# Designing a minibinder for carbon monoxide dehydrogenase

The target is carbon monoxide dehydrogenase from Chloroflexota.

Target sequence: MKLSGTHKFKATSAQVFTAILTPAVLQAASGANGVEFVNPNTLRVEITTPLPGLKGPYELFLNIVNRQDPSYLELQLTRQGRGGSINALAKISLADEVGGSLLTYDANADLEGTVAIANNPLGQGLVKNSLNGFFKNLEKEIEKAYV

Starting binder: NNPSEENAREFREAAEDFPEEVKKAESLNQLMLLLLFALAHVRELEGDDPESRRNAEDFRRKALDVLKRRIGDPEEAERMFREVFESVERAFRQ

The two are predicted to dock like this:
């Protein structure tokens, strides 16, 4: 599965970059049960979903594979368990612009098992829409921190 | 390690949870994701034995009924269900 897109933030690139790597902000924006660094470059995310076969709780790991503060980030997402496996790499660019910043992402995901249903055209569209929802939630959380 | 007992539990959980999660869904996208993963999960549990086939068909029938009640247009609910169901079936045949 390959996903790409953009999202405009009112926040600066530095604010968005920090928020993406802040456990409390990620937890609030994603609805995760918990988010914590387990080492300086790895976030553990515990999540429960309403999705049959994937209800959880499950652990996801976000590994910081590369970073250039505050403009570039490569995150690897891994998940193993009931319902299948996820191994994804997201390349994230952030640039300041008038009135805020622009996030650009390009992600590739290898999916196995039940989660691989997301590889079909219907599944890819639904996942992209959910990711857009996450960016909107992230912006709301950043606004709370700077109001 | 008893796959039949686990499958029966999984079918019961899906049947109990799906109506409640449909009520909670806040968008068409969430509804379609919920249906997609529900039908994929049930399809994965469905074996060649009569019990699992019956359980899977019972779930699909009930899920369509739940979807019709959630969506004000029964014909649209049937079209959505068929689209998602056919998508799942294609994935499992490939």
């Amino acid at each position: 599965m390959k996903l790409s897109g953009t999202h405009k933030f009112k926040a600066t690139s530095a604010q968005v970059f920090t928020a993406i790597l802040t456990p409390a902000v990620l937890q609030a924006a994603s609805g995760a049960n918990g988010v914590e660094f387990v080492n300086p470059n790895t976030l553990r995310v515990e999540i429960t979903t309403p999705l049959p076969g994937l209800k959880g709780p499950y652990e996801l790991f976000l590994n910081i594979v590369n970073r250039q503060d505050p403009s570039y980030l490569e995150l690897q997402l891994t998940r193993q368990g009931r319902g299948g496996s996820i191994n994804a790499l997201a390349k994230i660019s952030l640039a300041d612009e008038v009135g805020g910043s622009l996030l650009t992402y390009d992600a590739n995901a290898d999916l196995e098992g039940t989660v691989a249903i997301a590889n079909n055209p219907l599944g890819q569209g639904l996942v992209k829409n959910s990711l857009n929802g996450f960016f909107k939630n992230l912006e709301k959380e950043i606004e709370k921190a700077y109001v | 390690n008893n796959p039949s007992e686990e499958n029966a539990r999984e079918f019961r959980e899906a049947a109990e949870d799906f109506p409640e999660e449909v009520k909670k869904a806040e968008s068409l996208n969430q509804l379609m994701l919920l249906l997609l993963f529900a039908l994929a999960h049930v399809r994965e549990l469905e074996g060649d034995d009569p019990e699992s086939r019956r359980n899977a068909e019972d779930f699909r029938r009930k899920a369509l009924d739940v979807l019709k009640r959630r969506i004000g247009d029964p014909e649209e609910a049937e079209r959505m269900f068929r689209e998602v169901f056919e998508s799942v079936e294609r994935a499992f045949r490939q």

Every complex described here is a model, and every binding outcome is a prediction rather than a measurement.

## A25V + N55R

Binder residues A25, in a loop, and N55, in helix 3, have no steady target contact. Can mutating them matter?

The mutant ranks higher than the starting design and becomes the parent, the design that further mutations build on. V25 grazes target P50, while R55 makes no lasting contact. The binder shifts, gaining packing on target T49, A118 and V127 and giving up some around L51, P52 and L54. This repositioning may explain the gain, though neither mutation can be credited alone.

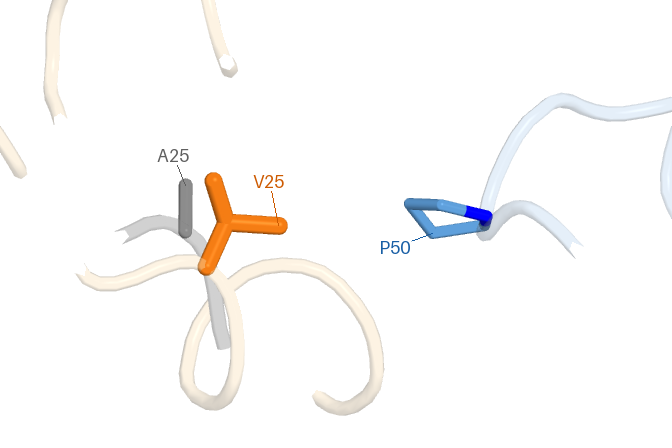
A25V near target P50, with the old binder overlaid on the new pose (old side chain gray, new orange, target residues blue). Only one of the repeated predictions is pictured each time, with dashes for its possible hydrogen bonds; some don't hold up in repeat predictions, and the text doesn't count them.

## L33V + H41S

In binder helix 2, L33 packs against target L126 and V127, and H41 against L54. What happens with smaller side chains?

The mutant ranks far lower, with no reliable pose. Both replacements may be too short to reach the target.

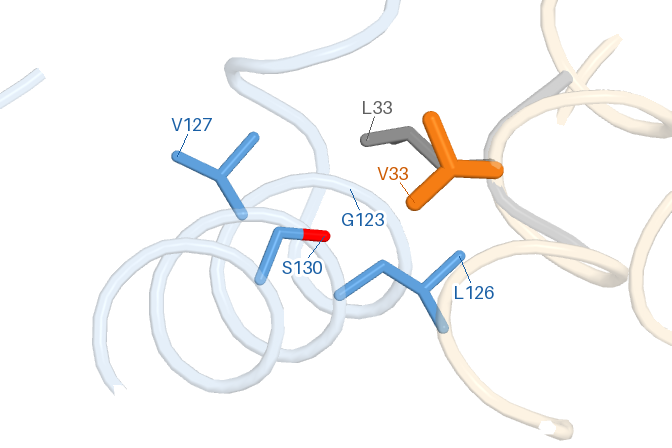
L33V overlaid on the parent's pose, beside target L126, V127 and S130.

## A15I + F18L + Q30M + L36F

Binder A15 brushes target P52, F18 rests on L51 and P52, Q30 grazes S130, and L36 packs on I117. How does this hydrophobic reshuffle fare?

It is predicted to destabilize the complex greatly. F36 reaches target I117, L122, G123 and L126, but binder M32 loses L126. I15 and L18 make no steady contact, and M30 still only grazes S130. The new ring's contacts may not repay the packing lost elsewhere.

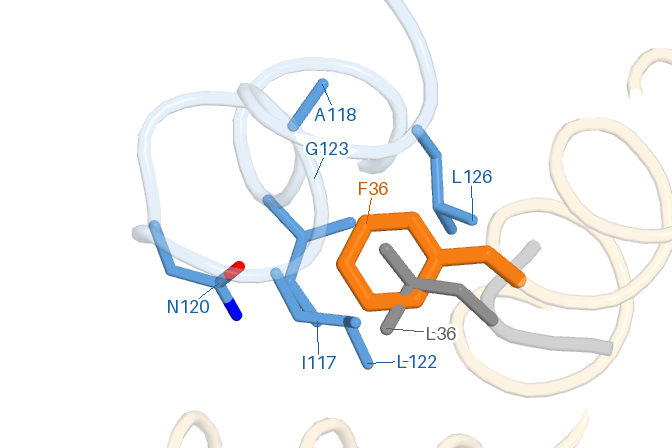
L36F among target I117, L122, G123 and L126.

## L36K

Binder L36 lies against target I117. Can lysine do the same job?

This mutant ranks lower. K36 still touches I117, but the pose shifts: binder D17 gains contacts with target P52, G53 and K55, while N29 loses hydrogen bonds to L126 and S130 and M32 leaves L126. A charge probably sits poorly on this hydrophobic patch.

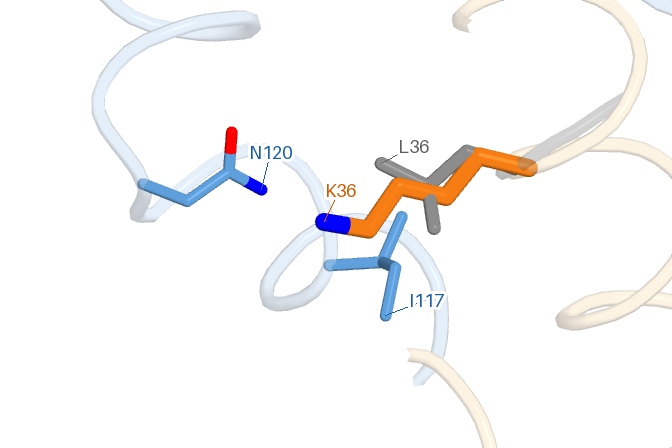
L36K near target I117 and N120, with the old binder overlaid on the new pose.

## N1S + N7L + L28E + H41Y

Binder N1 and L28 have no steady target contact, N7 hydrogen-bonds to target R82, and H41 packs on L54. What do these mutations do together?

They are predicted to stabilize the complex, and the mutant becomes the parent. Y41 packs on target P52 and G53, binder F37 regains L51, and A38 meets P52, though contacts with T49 and V127 go. S1, L7 and E28 make no steady contact. An aromatic ring against proline is a plausible source of the gain, but it is not tested alone.

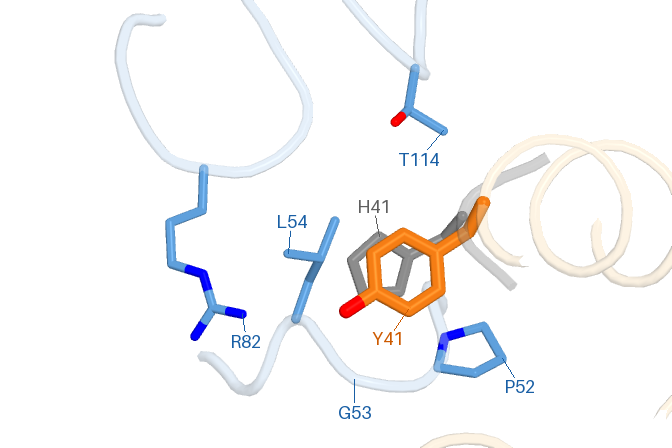
H41Y beside target P52, G53 and L54.

## E13G + A14T + Y41L + V84L

Binder E13 skims target G53 and K55, A14 touches P52, Y41 covers P52 and G53, and V84, in helix 4, meets L122. Where does this combination rank?

It comes out about level, and the parent stays. In a shifted pose, G13 loses contact, T14 packs on target P52 and hydrogen-bonds to the G53 backbone, L41 moves to L54, and L84 keeps L122. Gains and losses seem to cancel, so tyrosine at 41 is not indispensable.

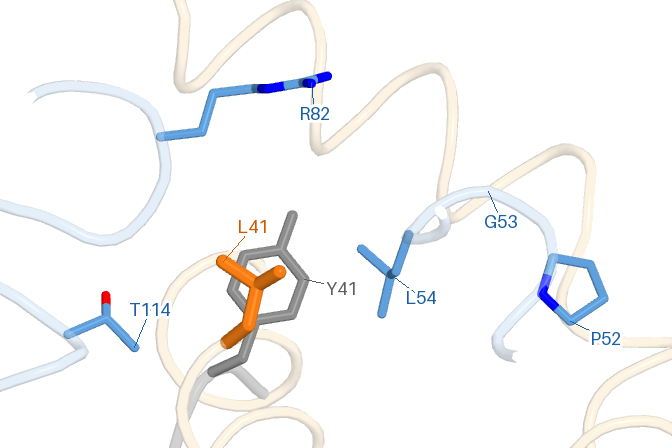
Y41L near target P52, G53 and L54.

## N29M + E44S + V84S + S87A

Binder N29 hydrogen-bonds to target N129, S130 and the L126 backbone. E44 bonds to T114, S87 bonds to N120, and both V84 and S87 pack on L122. Are these side chains replaceable?

The mutant ranks far below the parent and has no dependable pose. Disrupting hydrogen bonds at several sites while shrinking a hydrophobic contact probably costs too much.

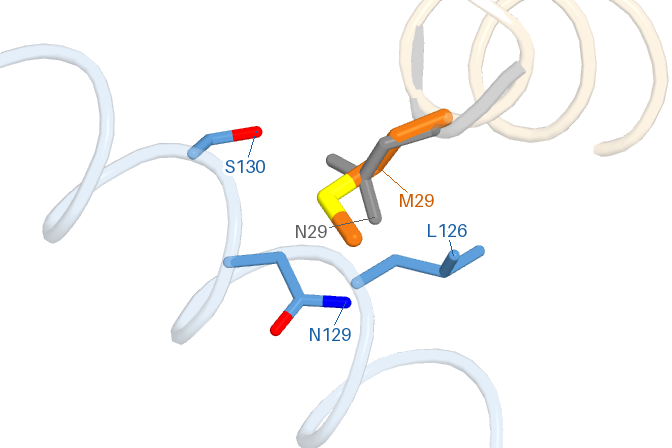
N29M overlaid on the parent's pose, beside target L126, N129 and S130.

## E21R + A38I + Y41L + E44Y

Binder E21 grazes target P50, A38 and Y41 lie on P52, and E44 bonds to T114. How does the interface respond?

Strong destabilization is predicted, and no convincing pose emerges. Y41L is tolerated in an earlier combination, so suspicion falls on the others: I38 may crowd P52, and Y44 lacks the carboxylate that binds T114.

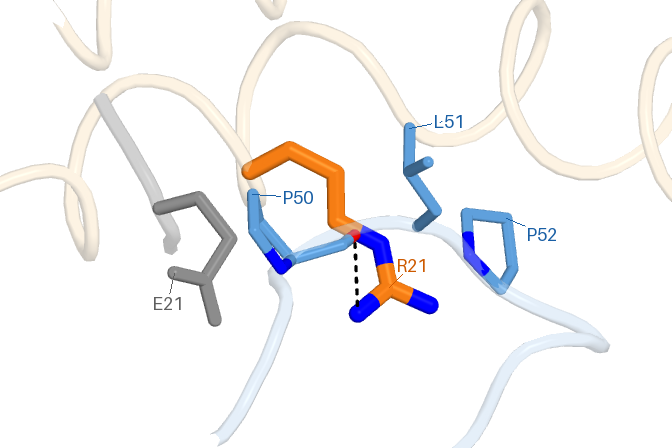
E21R near target P50, L51 and P52.

## E21I + L36V + F37L + Y41D

Binder E21 brushes target P50, L36 touches I117, F37 packs on L51, V115, I117 and A118, and Y41 covers P52 and G53. What follows from changing them all?

The ranking falls steeply, and the model cannot place the binder with confidence. Smaller residues at 36 and 37 likely underfill the hydrophobic contact, while D41 brings a charge to a nonpolar spot.

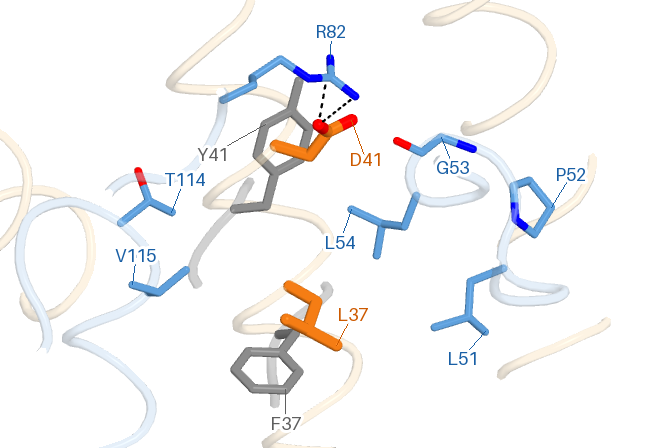
F37L and Y41D near target L51, P52, G53 and V115.

## L33I

Binder L33 packs on target L126. Is its isomer equivalent?

The mutant ranks far lower. I33 keeps L126 and adds L51, and binder F37 trades A118 for L54, while F18 loses P52. The contacts do not fully explain so large a drop. Isoleucine and the earlier valine both branch at the beta carbon, which may suit this helical position poorly.

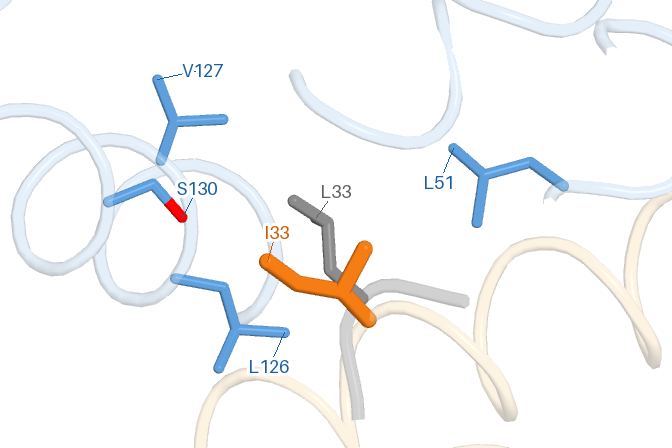
L33I with target L51, L126 and V127.

## N29E

Binder N29 packs on target L126 and N129 and hydrogen-bonds to both, as well as to S130. Can glutamate stand in?

This mutation alone is predicted to destabilize the complex severely, leaving no trustworthy pose. Glutamate is longer, charged and unable to donate a side-chain hydrogen bond, so it probably cannot reproduce asparagine's network.

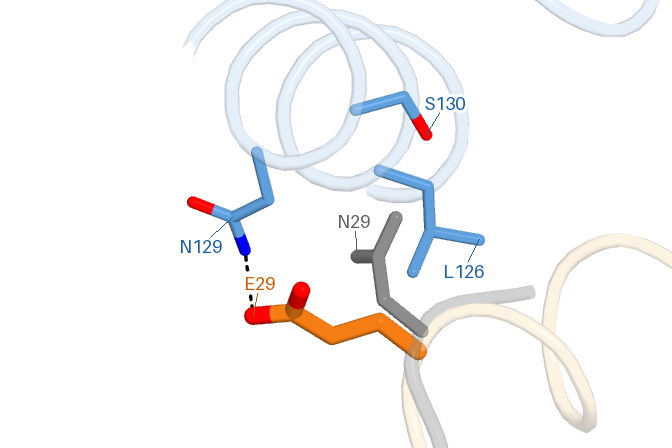
N29E beside target L126, N129 and S130.

## L36K in the current parent

Binder L36 still packs on target I117, but the parent now carries N1S + N7L + L28E + H41Y. How does lysine fare here?

It ranks far lower, this time without a credible pose. Both results suggest that I117 needs an uncharged, hydrophobic partner.

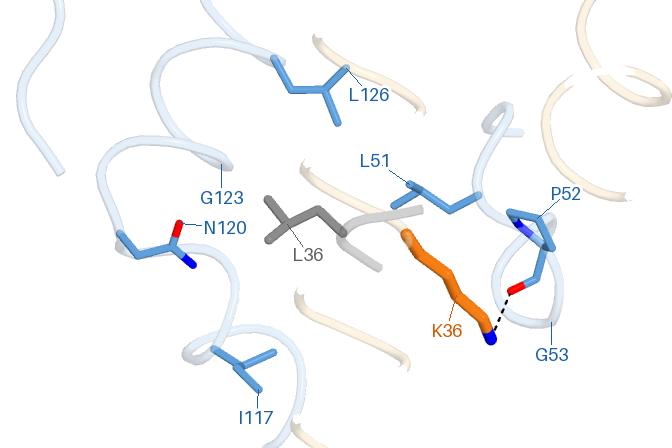
L36K with target I117, N120, G123 and L126.

## P3S

Binder P3, at the start of helix 1, has no steady target contact. Does serine make a difference?

The mutant ranks higher and becomes the parent. S3 makes no steady contact either, so the interface offers no explanation; the effect may lie within the binder's own helix.

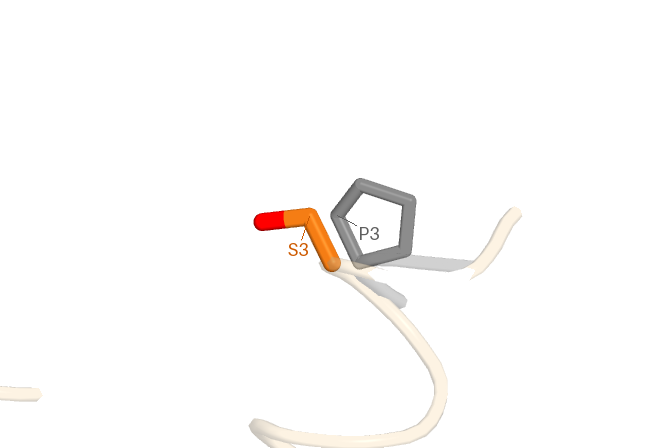
P3S, with no target residue close enough to draw.

## E10Y + V84Y

Binder E10 forms a salt bridge with target R82, and V84 packs on L122. What do tyrosines bring?

A large destabilization is predicted. Y10 packs on target P52, G53 and L54, and Y84 on L122 and L126. However, the salt bridge disappears, binder E44 loses its packing and backbone bond with T114, and S87 leaves L122. Added bulk apparently fails to make up for these losses.

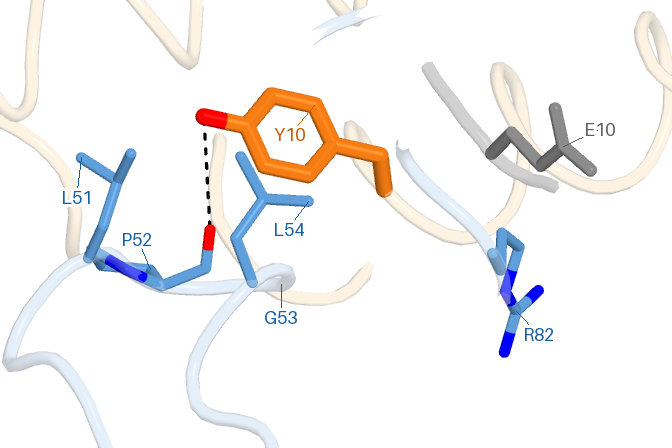
E10Y near target P52, G53, L54 and R82.

## N29F + E83D

Binder N29 bonds to target L126, N129 and S130, while E83 leans on L122. How do a ring and a shorter acid compare?

They put the mutant far below the parent, with no reliable placement. Phenylalanine cannot supply asparagine's hydrogen bonds, a likely cause, though D83 may contribute.

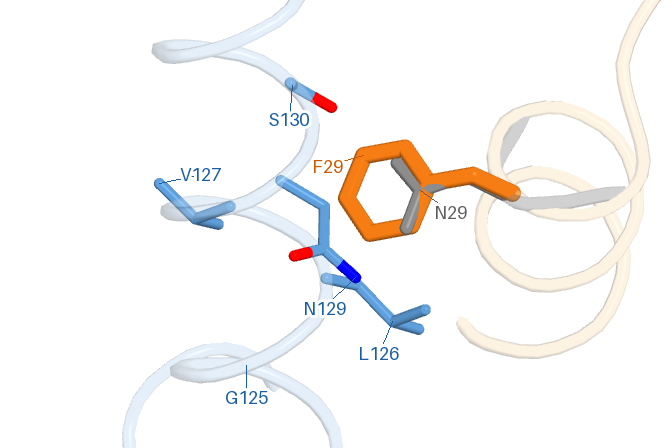
N29F overlaid on the parent's pose, near target L126, N129 and S130.

## N29Q + E44K

Binder N29 sits against target L126, N129 and S130, and E44 hydrogen-bonds to the side chain and backbone of T114. What if one amide lengthens and one charge reverses?

The mutant ranks much lower, and its pose is uncertain. Glutamine may overshoot the site, and lysine cannot accept hydrogen bonds as glutamate does. Either could be responsible.

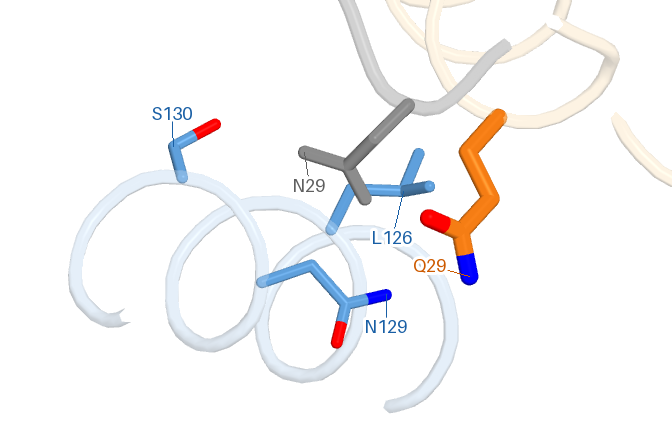
N29Q beside target L126, N129 and S130.

## N29D + E44Q

Binder N29 and E44 hold the same hydrogen bonds to target L126, N129, S130 and T114. Can acid and amide be exchanged at constant size?

The pair is predicted to destabilize the complex sharply. D29 keeps its packing and its bond to N129 but loses the bonds to S130 and the L126 backbone. Q44 still bonds to T114, without the backbone bond or packing. Matching shape seems insufficient when donors and acceptors change.

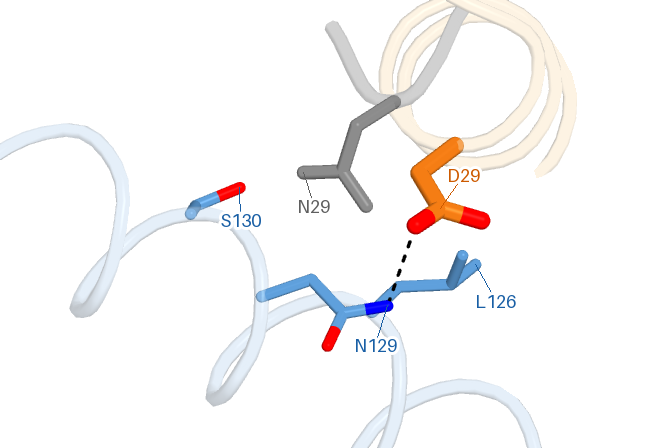
N29D beside target L126, N129 and S130.

## A14F + E21L

In binder helix 1, A14 packs on target P52 and E21 just reaches T49. What is the effect of more hydrophobic side chains?

The mutant ranks lower. F14 stays on P52 and L21 packs on P50, while binder E44 loses its packing on T114. The extra bulk may unsettle the fit, though the contacts give little to go on.

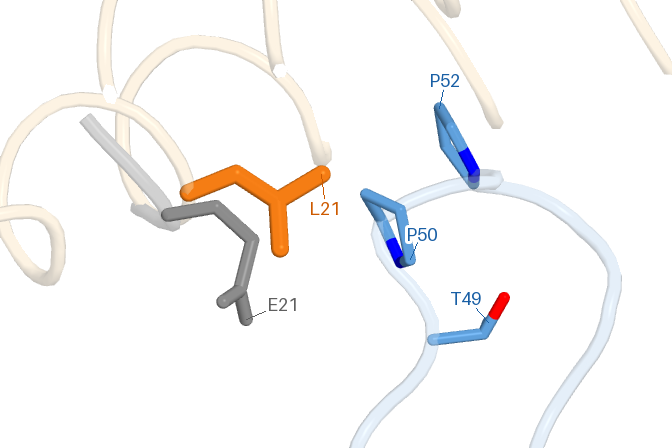
E21L near target T49, P50 and P52.

## What this target wants from a binder

The best design carries N1S + P3S + N7L + A25V + L28E + H41Y + N55R and ranks far higher than the start.

Final binder: SNSSEELAREFREAAEDFPEEVKKVESENQLMLLLLFALAYVRELEGDDPESRRRAEDFRRKALDVLKRRIGDPEEAERMFREVFESVERAFRQ

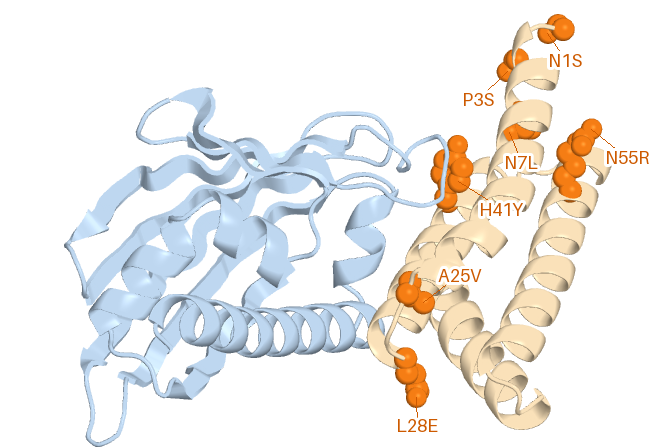
The final complex, with the target pale blue, the binder pale orange and the side chains that differ from the start as orange spheres.

The predictions favor a hydrophobic face on binder helix 2: M32 and L33 on target L126, and L36, F37 and A40 on I117, with F37 also reaching V115. Binder Y41 and A14 cover target P52, although leucine and threonine are tolerated there together. Helix 4 adds E83, V84 and S87 against target L122, and V88 against I117.

Around this face, the models favor specific polar partners. Binder N29 bonds to target L126, N129 and S130, E44 to T114, and S87 to N120, while E10 and D17 pair with target R82 and K55. Every mutant that replaces N29 or E44 ranks far lower, though only N29E is tested alone.

The predictions argue against lysine at binder position 36, beta branching at 33, and giving up hydrogen bonds or salt bridges for bulk. Positions away from the interface are worth exploring, since a mutation there can raise the ranking without touching the target.